The target is a nucleotidyltransferase family protein from an unclassified Sulfuricurvum, and the sequence used here may be a single domain of it.

Target sequence: MTKSLILNFLQQNKEMIKTKYQVKQIGLFGSYVKGLETDESDIDILVDMPSSFDNYYDLKEFLESSLQKRVDLGLIGTVREHLKEKILSEVEYVR

The binder is an antibody Fv, which starts as: VH: QVQLVESGGVVVQPGGSLRLSCAASGFDFDLYALHWVRQAPGKGLEWVSLIILPADLIHYSDSVKGRFTISRDNSKNSLYLQMNSLRTEDTALYYCAKDNRFFTIGPGFDAWGQGTLVTVSS VL: QSVLTQPPSASGTPGQRVTISCSGSSAISGRSDFNWYQHLPGTAPKLLIYSNNRRPSGVPDRFSGSKSGTSASLAISGLQSEDEADYYCAAMGRRQPTVFGGGTKLTVL

Backbone model:
Amino acid sequence: MTKSLILNFLQQNKEMIKTKYQVKQIGLFGSYVKGLETDESDIDILVDMPSSFDNYYDLKEFLESSLQKRVDLGLIGTVREHLKEKILSEVEYVR
Amino acid sequence: QVQLVESGGVVVQPGGSLRLSCAASGFDFDLYALHWVRQAPGKGLEWVSLIILPADLIHYSDSVKGRFTISRDNSKNSLYLQMNSLRTEDTALYYCAKDNRFFTIGPGFDAWGQGTLVTVSS
Amino acid sequence: QSVLTQPPSASGTPGQRVTISCSGSSAISGRSDFNWYQHLPGTAPKLLIYSNNRRPSGVPDRFSGSKSGTSASLAISGLQSEDEADYYCAAMGRRQPTVFGGGTKLTVL
Repeated sequence: MTKSLILNFLQQNKEMIKTKYQVKQIGLFGSYVKGLETDESDIDILVDMPSSFDNYYDLKEFLESSLQKRVDLGLIGTVREHLKEKILSEVEYVR
Repeated sequence: QVQLVESGGVVVQPGGSLRLSCAASGFDFDLYALHWVRQAPGKGLEWVSLIILPADLIHYSDSVKGRFTISRDNSKNSLYLQMNSLRTEDTALYYCAKDNRFFTIGPGFDAWGQGTLVTVSS
Repeated sequence: QSVLTQPPSASGTPGQRVTISCSGSSAISGRSDFNWYQHLPGTAPKLLIYSNNRRPSGVPDRFSGSKSGTSASLAISGLQSEDEADYYCAAMGRRQPTVFGGGTKLTVL
């Protein structure tokens, strides 16, 4: 599992993810973006989506079953500006 | 030093209302999911409710839906639980708890308060 | 139908290894993370294991966690009298962000 494989998967499924789960943005961050991943690394994904635990859970399940790895799914929201800058500068969004 | 302190637990009658508070310190309060968890006498832990990122996502267990309201005030580093239409089965020690990771929802709570006791009896 | 099932009790003598099981129903994903809590009544619950097998700072390495599919296990090696407590597994369920097991009371003989 590589950064390129994950980003290609997200790109190929972008329109379905946006429509089905009401996702505004989805991106990869963490070890896979930094090139520091191991075979044991979880896939860190950040999403901007409306509040719905059911959609959050269903998206997480979809990503995990599709990628066959554990996905750490984070919700972007109101954060302090200095933390937001640091976190978002490390995210690679799909177009 | 992460700290969570619950307050407001008292004896109330069935059908009554009560508001619990949880004062937080030692972490960036507005970055984490916060939860209420309760333990009825002689029973195990039961998840009650969560709130993450200024009311963007709120969720309740089926046992309290429609009766309880979770809220937070980030300017006061405080979490609240408004409990209405109280029943005897709501008698429990109520804990507030902090999720262990940024921006996520999970079962990993790395900080808990000592709890505040709510007793619902005639 | 319990989402997470634990034995109600377990026991051991000092120095032994004790294992506490946690069996998930079909409502638990095969990729779910399991957490474990130690709870001494009258005190706050304590996170003992997170992400299936990781220990928070300050938790001794004689506590270990493992997962197989929708089931998890907590192992305590070198059992000590202060390990006498209630132990809860937890995982995300379809209906709730956190579902706790029923708890296991560990007695140290």

The site spans helices, strands and loops. Its nonpolar and aromatic residues include Phe53, Tyr56, Tyr57, Leu75 and Ile87, alongside a loop bearing Ser51 and the charged Asp44, Glu61, Arg70 and Asp72. Target residues take no prefix, while binder residues are marked H: or L: for the heavy or light chain and numbered sequentially along it. Every structure and outcome here comes from computation, and none from an assay. Each design is made from, and compared with, the best so far, called the working design.

Design 1 makes the swap L:D33W in CDR-L1, where the aspartate forms a salt bridge with Arg70. This is predicted to weaken affinity for the target. The variant has no reliable modelled placement, so its contacts are unknown, but a bulky, neutral indole cannot replace a charge pair.

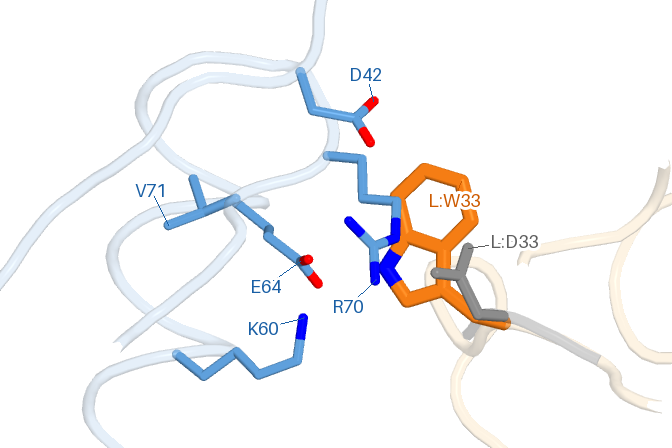
L:D33W, overlaid on the earlier pose near Glu64 and Arg70, with the old side chain gray, the new one orange and target residues blue. Here and below, any dashes link polar atoms that lie close in one sampled model; only those that persist from model to model count as bonds in the text.

Design 2 introduces H:L57G in CDR-H2. The leucine rests against Ser51, Ser52, Phe53 and Leu75, and makes a backbone hydrogen bond to Ser51. Carrying this swap, the binder is predicted to bind worse than the working design. No clear pose emerges. Glycine probably leaves the patch uncovered and loosens the loop.

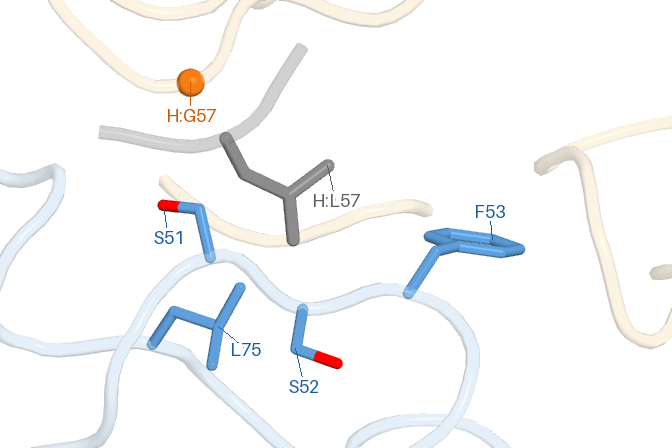
H:L57G beside Ser51, Ser52, Phe53 and Leu75.

Design 3 pairs H:L53T with L:P97Y. The leucine only grazes Gly77 and Thr78, while the CDR-L3 proline lies against Phe53. In the presence of both swaps, predicted binding appears diminished. The complex is too uncertain to read. Tyrosine might crowd Phe53, or threonine might unsettle CDR-H2, and the two effects cannot be separated.

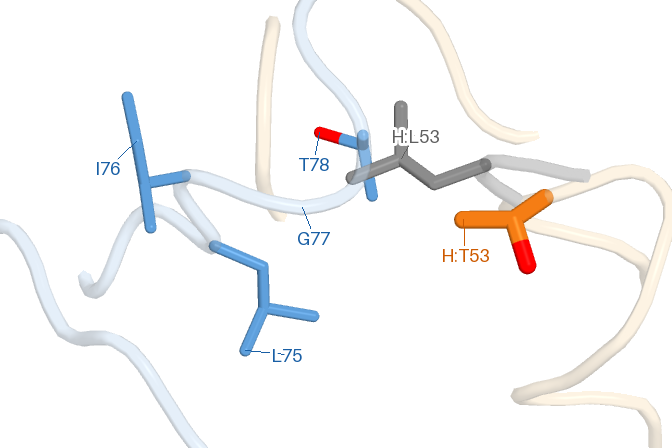
H:L53T near Leu75, Ile76, Gly77 and Thr78.

Design 4 tests H:R101Y, replacing a CDR-H3 arginine that forms salt bridges with Asp44 and Asp72. Edited this way, the binder is expected to bind less strongly. Its position on the target is unresolved, but the neighbouring carboxylates plausibly need a positive partner, which tyrosine cannot supply.

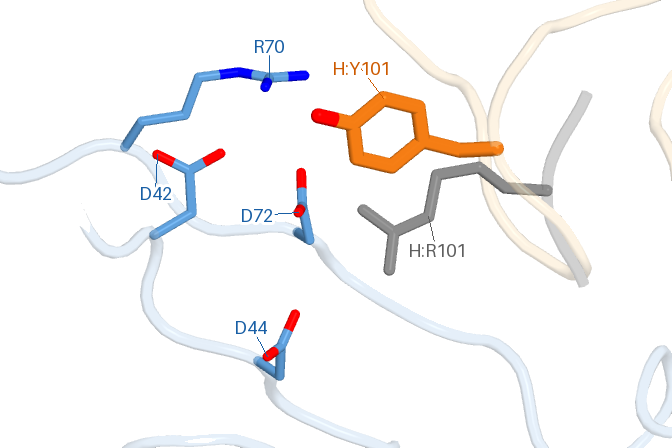
H:R101Y facing Asp44 and Asp72.

Design 5 returns to the leucine covering Ser51, Ser52, Phe53 and Leu75, with H:L57Q. The swap leaves predicted affinity about as it is, and is not kept. Glutamine still touches Ser51 and Leu75, and hydrogen bonds to the backbone of Met49 and Pro50. Elsewhere, H:Phe103 gains Ile76, while H:Ile105 loses Phe53 and L:Arg31 loses a hydrogen bond to Gln68. New polar bonds seem to offset lost contact, suggesting that a polar side chain serves here if it is long enough.

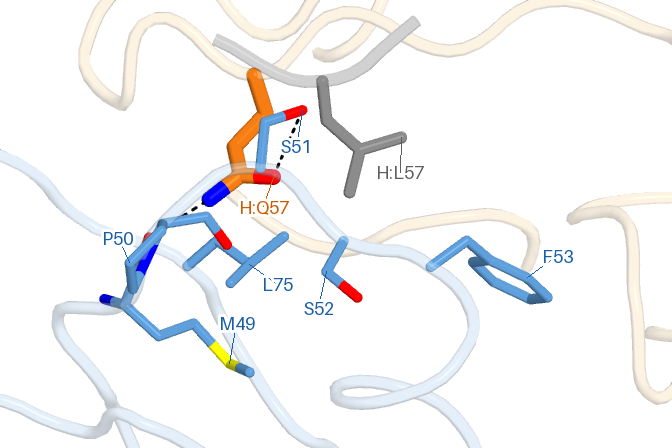
H:L57Q with Met49, Pro50, Ser51 and Leu75.

Design 6 combines H:F103Y and L:P97S. The phenylalanine contacts Gly74, Val79 and Ile87 and pairs its backbone with that of Leu75; the proline contacts Phe53. With these swaps, the binder is predicted to bind much like the working design, which stays in place. Tyrosine retains the backbone bond and Ile87 but loses the other two contacts, and serine only brushes Phe53. New hydrogen bonds, from H:Ala55 to Ser51, H:Ile105 to Tyr56 and L:Arg54 to Glu40, may compensate.

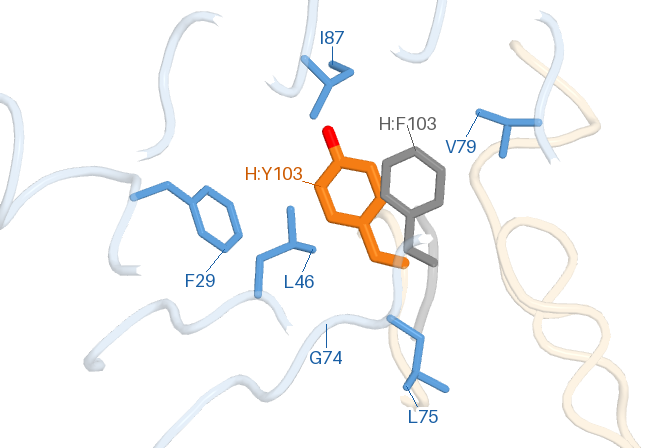
H:F103Y among Gly74, Leu75, Val79 and Ile87.

Design 7 changes two neighbours, H:D56N and H:L57S. Both original residues make backbone hydrogen bonds to Ser51, and the leucine also covers the patch around Leu75. Modelled binding appears diminished, and no dependable pose is found. Serine may be too short, as glycine seems to be, though the loss of the aspartate could also contribute.

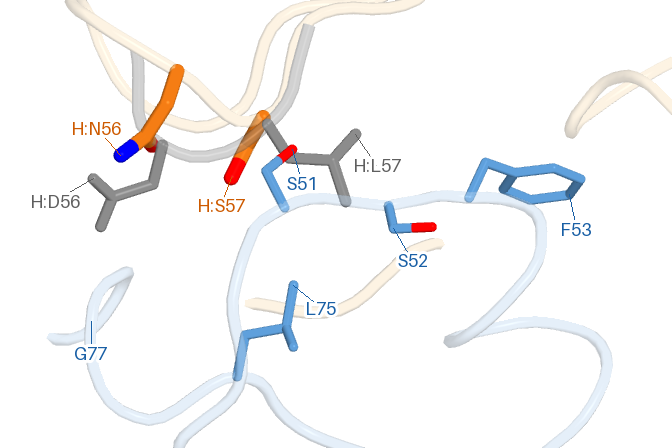
H:L57S and H:D56N near Ser51, Ser52, Phe53 and Leu75.

Design 8 applies H:H59F to a CDR-H2 histidine that leans on Phe53. So edited, the binder is expected to bind about as strongly, and the swap is set aside. The new ring reaches Ser51, Ser52, Phe53 and Leu75, but H:Leu57 loses Phe53 and H:Phe103 loses Val79. It appears mainly to share surface that H:Leu57 already covers.

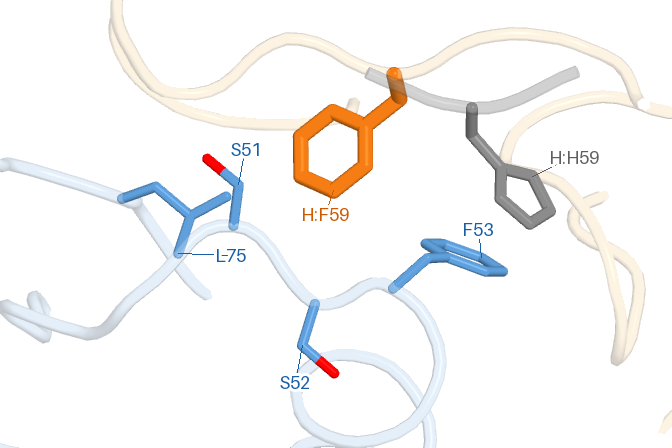
H:H59F against Ser51, Ser52, Phe53 and Leu75.

Design 9 joins H:H59N to H:R101Q, replacing the ring beside Phe53 and the charge facing Asp44 and Asp72. The pair is predicted to weaken affinity greatly. The model cannot place this variant with confidence. Losing the charge is a likely factor, in keeping with design 4, but losing the ring may add to the cost.

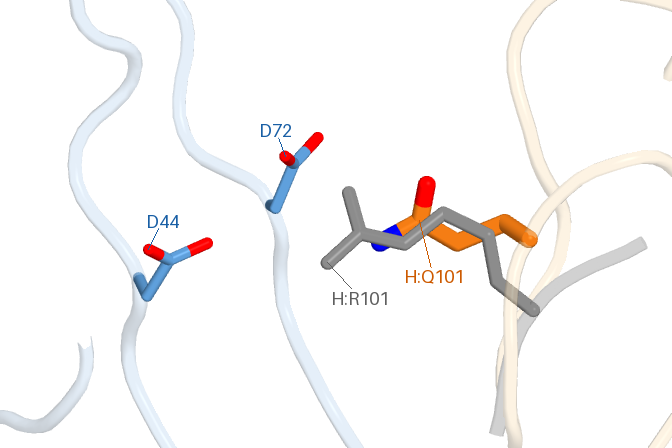
H:R101Q beside Asp44 and Asp72.

Design 10 makes H:I105M in CDR-H3, where isoleucine sits against Phe53 and Tyr56. Carrying methionine, the binder is predicted to bind worse than the working design. Its contacts cannot be established. Both residues are nonpolar, so shape may matter: a compact, branched side chain could fit these rings better than a long, flexible one.

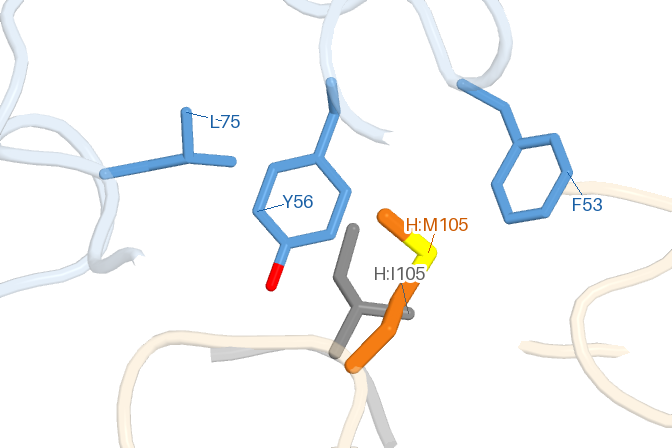
H:I105M near Phe53, Tyr56 and Leu75.

Design 11 couples H:H59M with H:T104L. The histidine touches Phe53, and the threonine hydrogen bonds to Tyr56 and the backbone of Leu73. With both swaps present, computed binding appears sharply diminished, with no settled pose. Leucine lacks the hydroxyl for those bonds and methionine lacks a ring, so either change could be responsible.

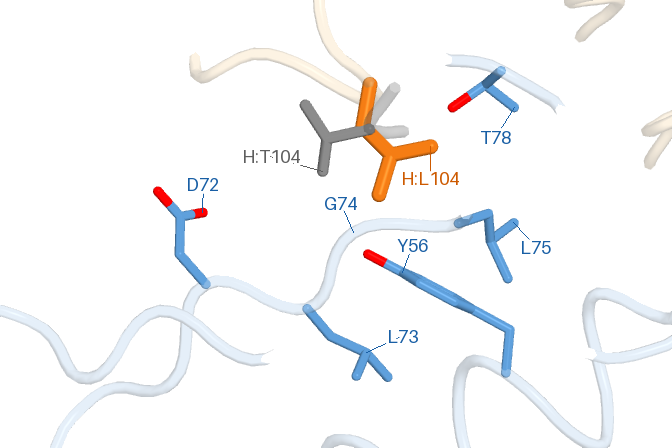
H:T104L among Tyr56, Asp72, Leu73 and Gly74.

Design 12 brings together H:D30T and H:P107D. The CDR-H1 aspartate forms a salt bridge with Arg80, and the CDR-H3 proline has no consistent contact. With these swaps the binder is expected to bind more strongly, and it becomes the working design. The threonine makes no lasting contact, and the new aspartate just reaches Arg70. Meanwhile H:Pro54 gains backbone hydrogen bonds with Thr78, H:Ala55 meets Leu75, and L:Arg94 loses its contact with Tyr57. Extra negative charge near Arg70 or a reseated CDR-H2 might help, but the credit cannot be assigned to either swap.

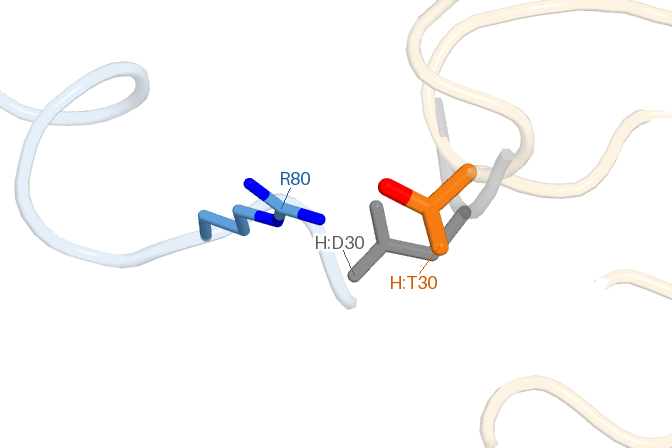
H:D30T near Arg80.

Design 13 places L:P97K at the proline that lies against Phe53. This is predicted to weaken affinity greatly. No trustworthy pose results. Since serine is tolerated in design 6, albeit with a second swap, proline itself seems dispensable; the likelier difficulty is a long, charged side chain beside an aromatic ring.

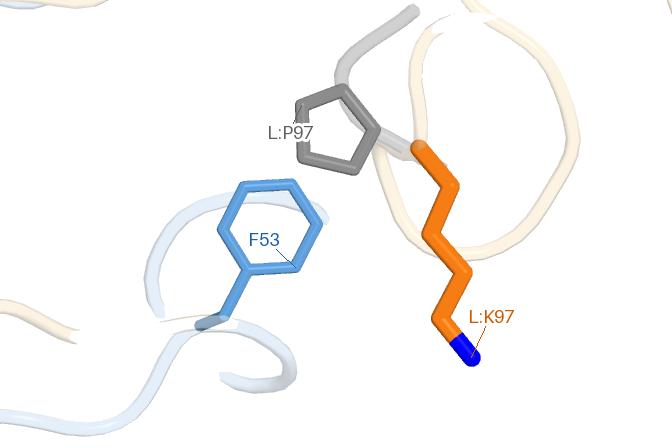
L:P97K, overlaid on the earlier pose beside Phe53.

Design 14 makes H:L57F. In the current working design, this leucine contacts Ser52, Phe53, Tyr56 and Leu75. Carrying phenylalanine, the binder is predicted to bind far better, and the swap is carried forward. The ring gives up Phe53 but spans Pro50, Ser51, Ser52, Tyr56 and Leu75. H:Pro54 exchanges its bonds with Thr78 for a backbone bond with Gly77, H:Ala55 gains Ile76, and H:Ile58 bonds through its backbone to Ser51, while H:Phe103 loses Val79. A broad ring probably fills this patch more fully than leucine or glutamine, and seats the loop around it.

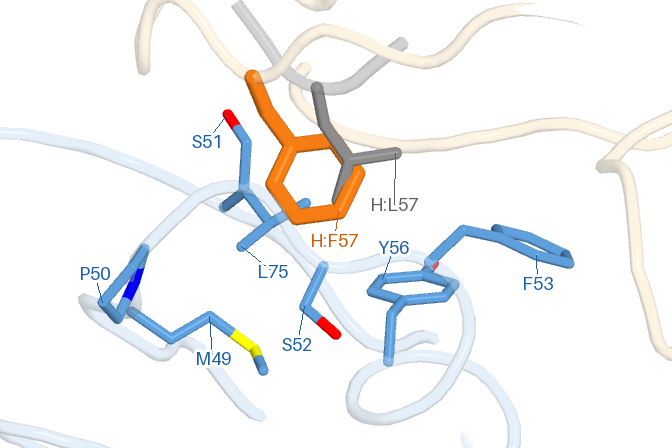
H:L57F among Pro50, Ser51, Ser52, Tyr56 and Leu75.

Design 15 applies H:P54G to the proline whose backbone hydrogen bonds with Gly77. Predicted binding appears diminished. Glycine only skims Val79, H:Ala55 loses Ile76, and H:Phe57 loses Pro50. These losses suggest that proline's rigidity holds CDR-H2 in a shape that its neighbours depend on.

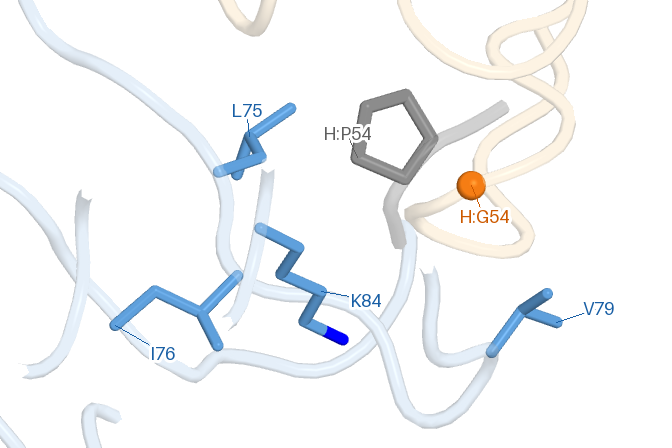
H:P54G near Leu75, Ile76 and Val79.

The best overall is design 14, carrying H:D30T, H:L57F and H:P107D. It is predicted to bind far better than the starting antibody, and its interface is modelled with confidence.

Final sequence: VH: QVQLVESGGVVVQPGGSLRLSCAASGFDFTLYALHWVRQAPGKGLEWVSLIILPADFIHYSDSVKGRFTISRDNSKNSLYLQMNSLRTEDTALYYCAKDNRFFTIGDGFDAWGQGTLVTVSS VL: QSVLTQPPSASGTPGQRVTISCSGSSAISGRSDFNWYQHLPGTAPKLLIYSNNRRPSGVPDRFSGSKSGTSASLAISGLQSEDEADYYCAAMGRRQPTVFGGGTKLTVL

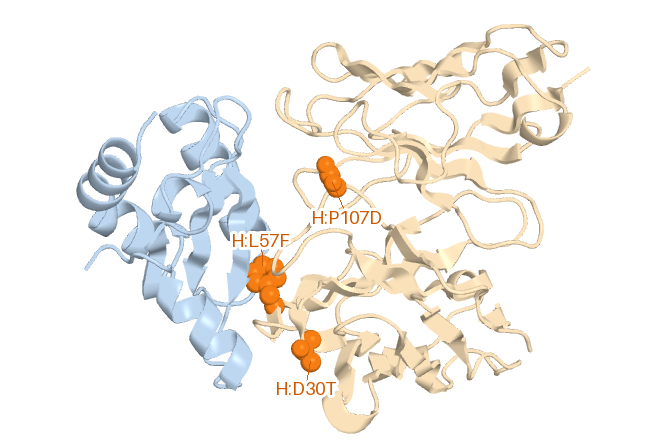
The final complex, with the target pale blue, the binder pale orange and the side chains at H:D30T, H:L57F and H:P107D as orange spheres.

For this target, the predictions favor a large aromatic side chain at H:57, covering Pro50 to Ser52, Tyr56 and Leu75, with a rigid H:Pro54 supporting the loop. They favor complementary charges, H:Arg101 opposite Asp72 and L:Asp33 opposite Arg70, and a branched H:Ile105 against Phe53 and Tyr56. On the weaker evidence of paired swaps, H:104 should keep its hydroxyl, H:59 and H:103 their rings, and L:97 a compact side chain, while H:Thr30 and H:Asp107 are best retained together. The changes to avoid are glycine at H:54 or H:57, neutral aromatics in place of the two charged anchors, methionine at H:105 and lysine at L:97.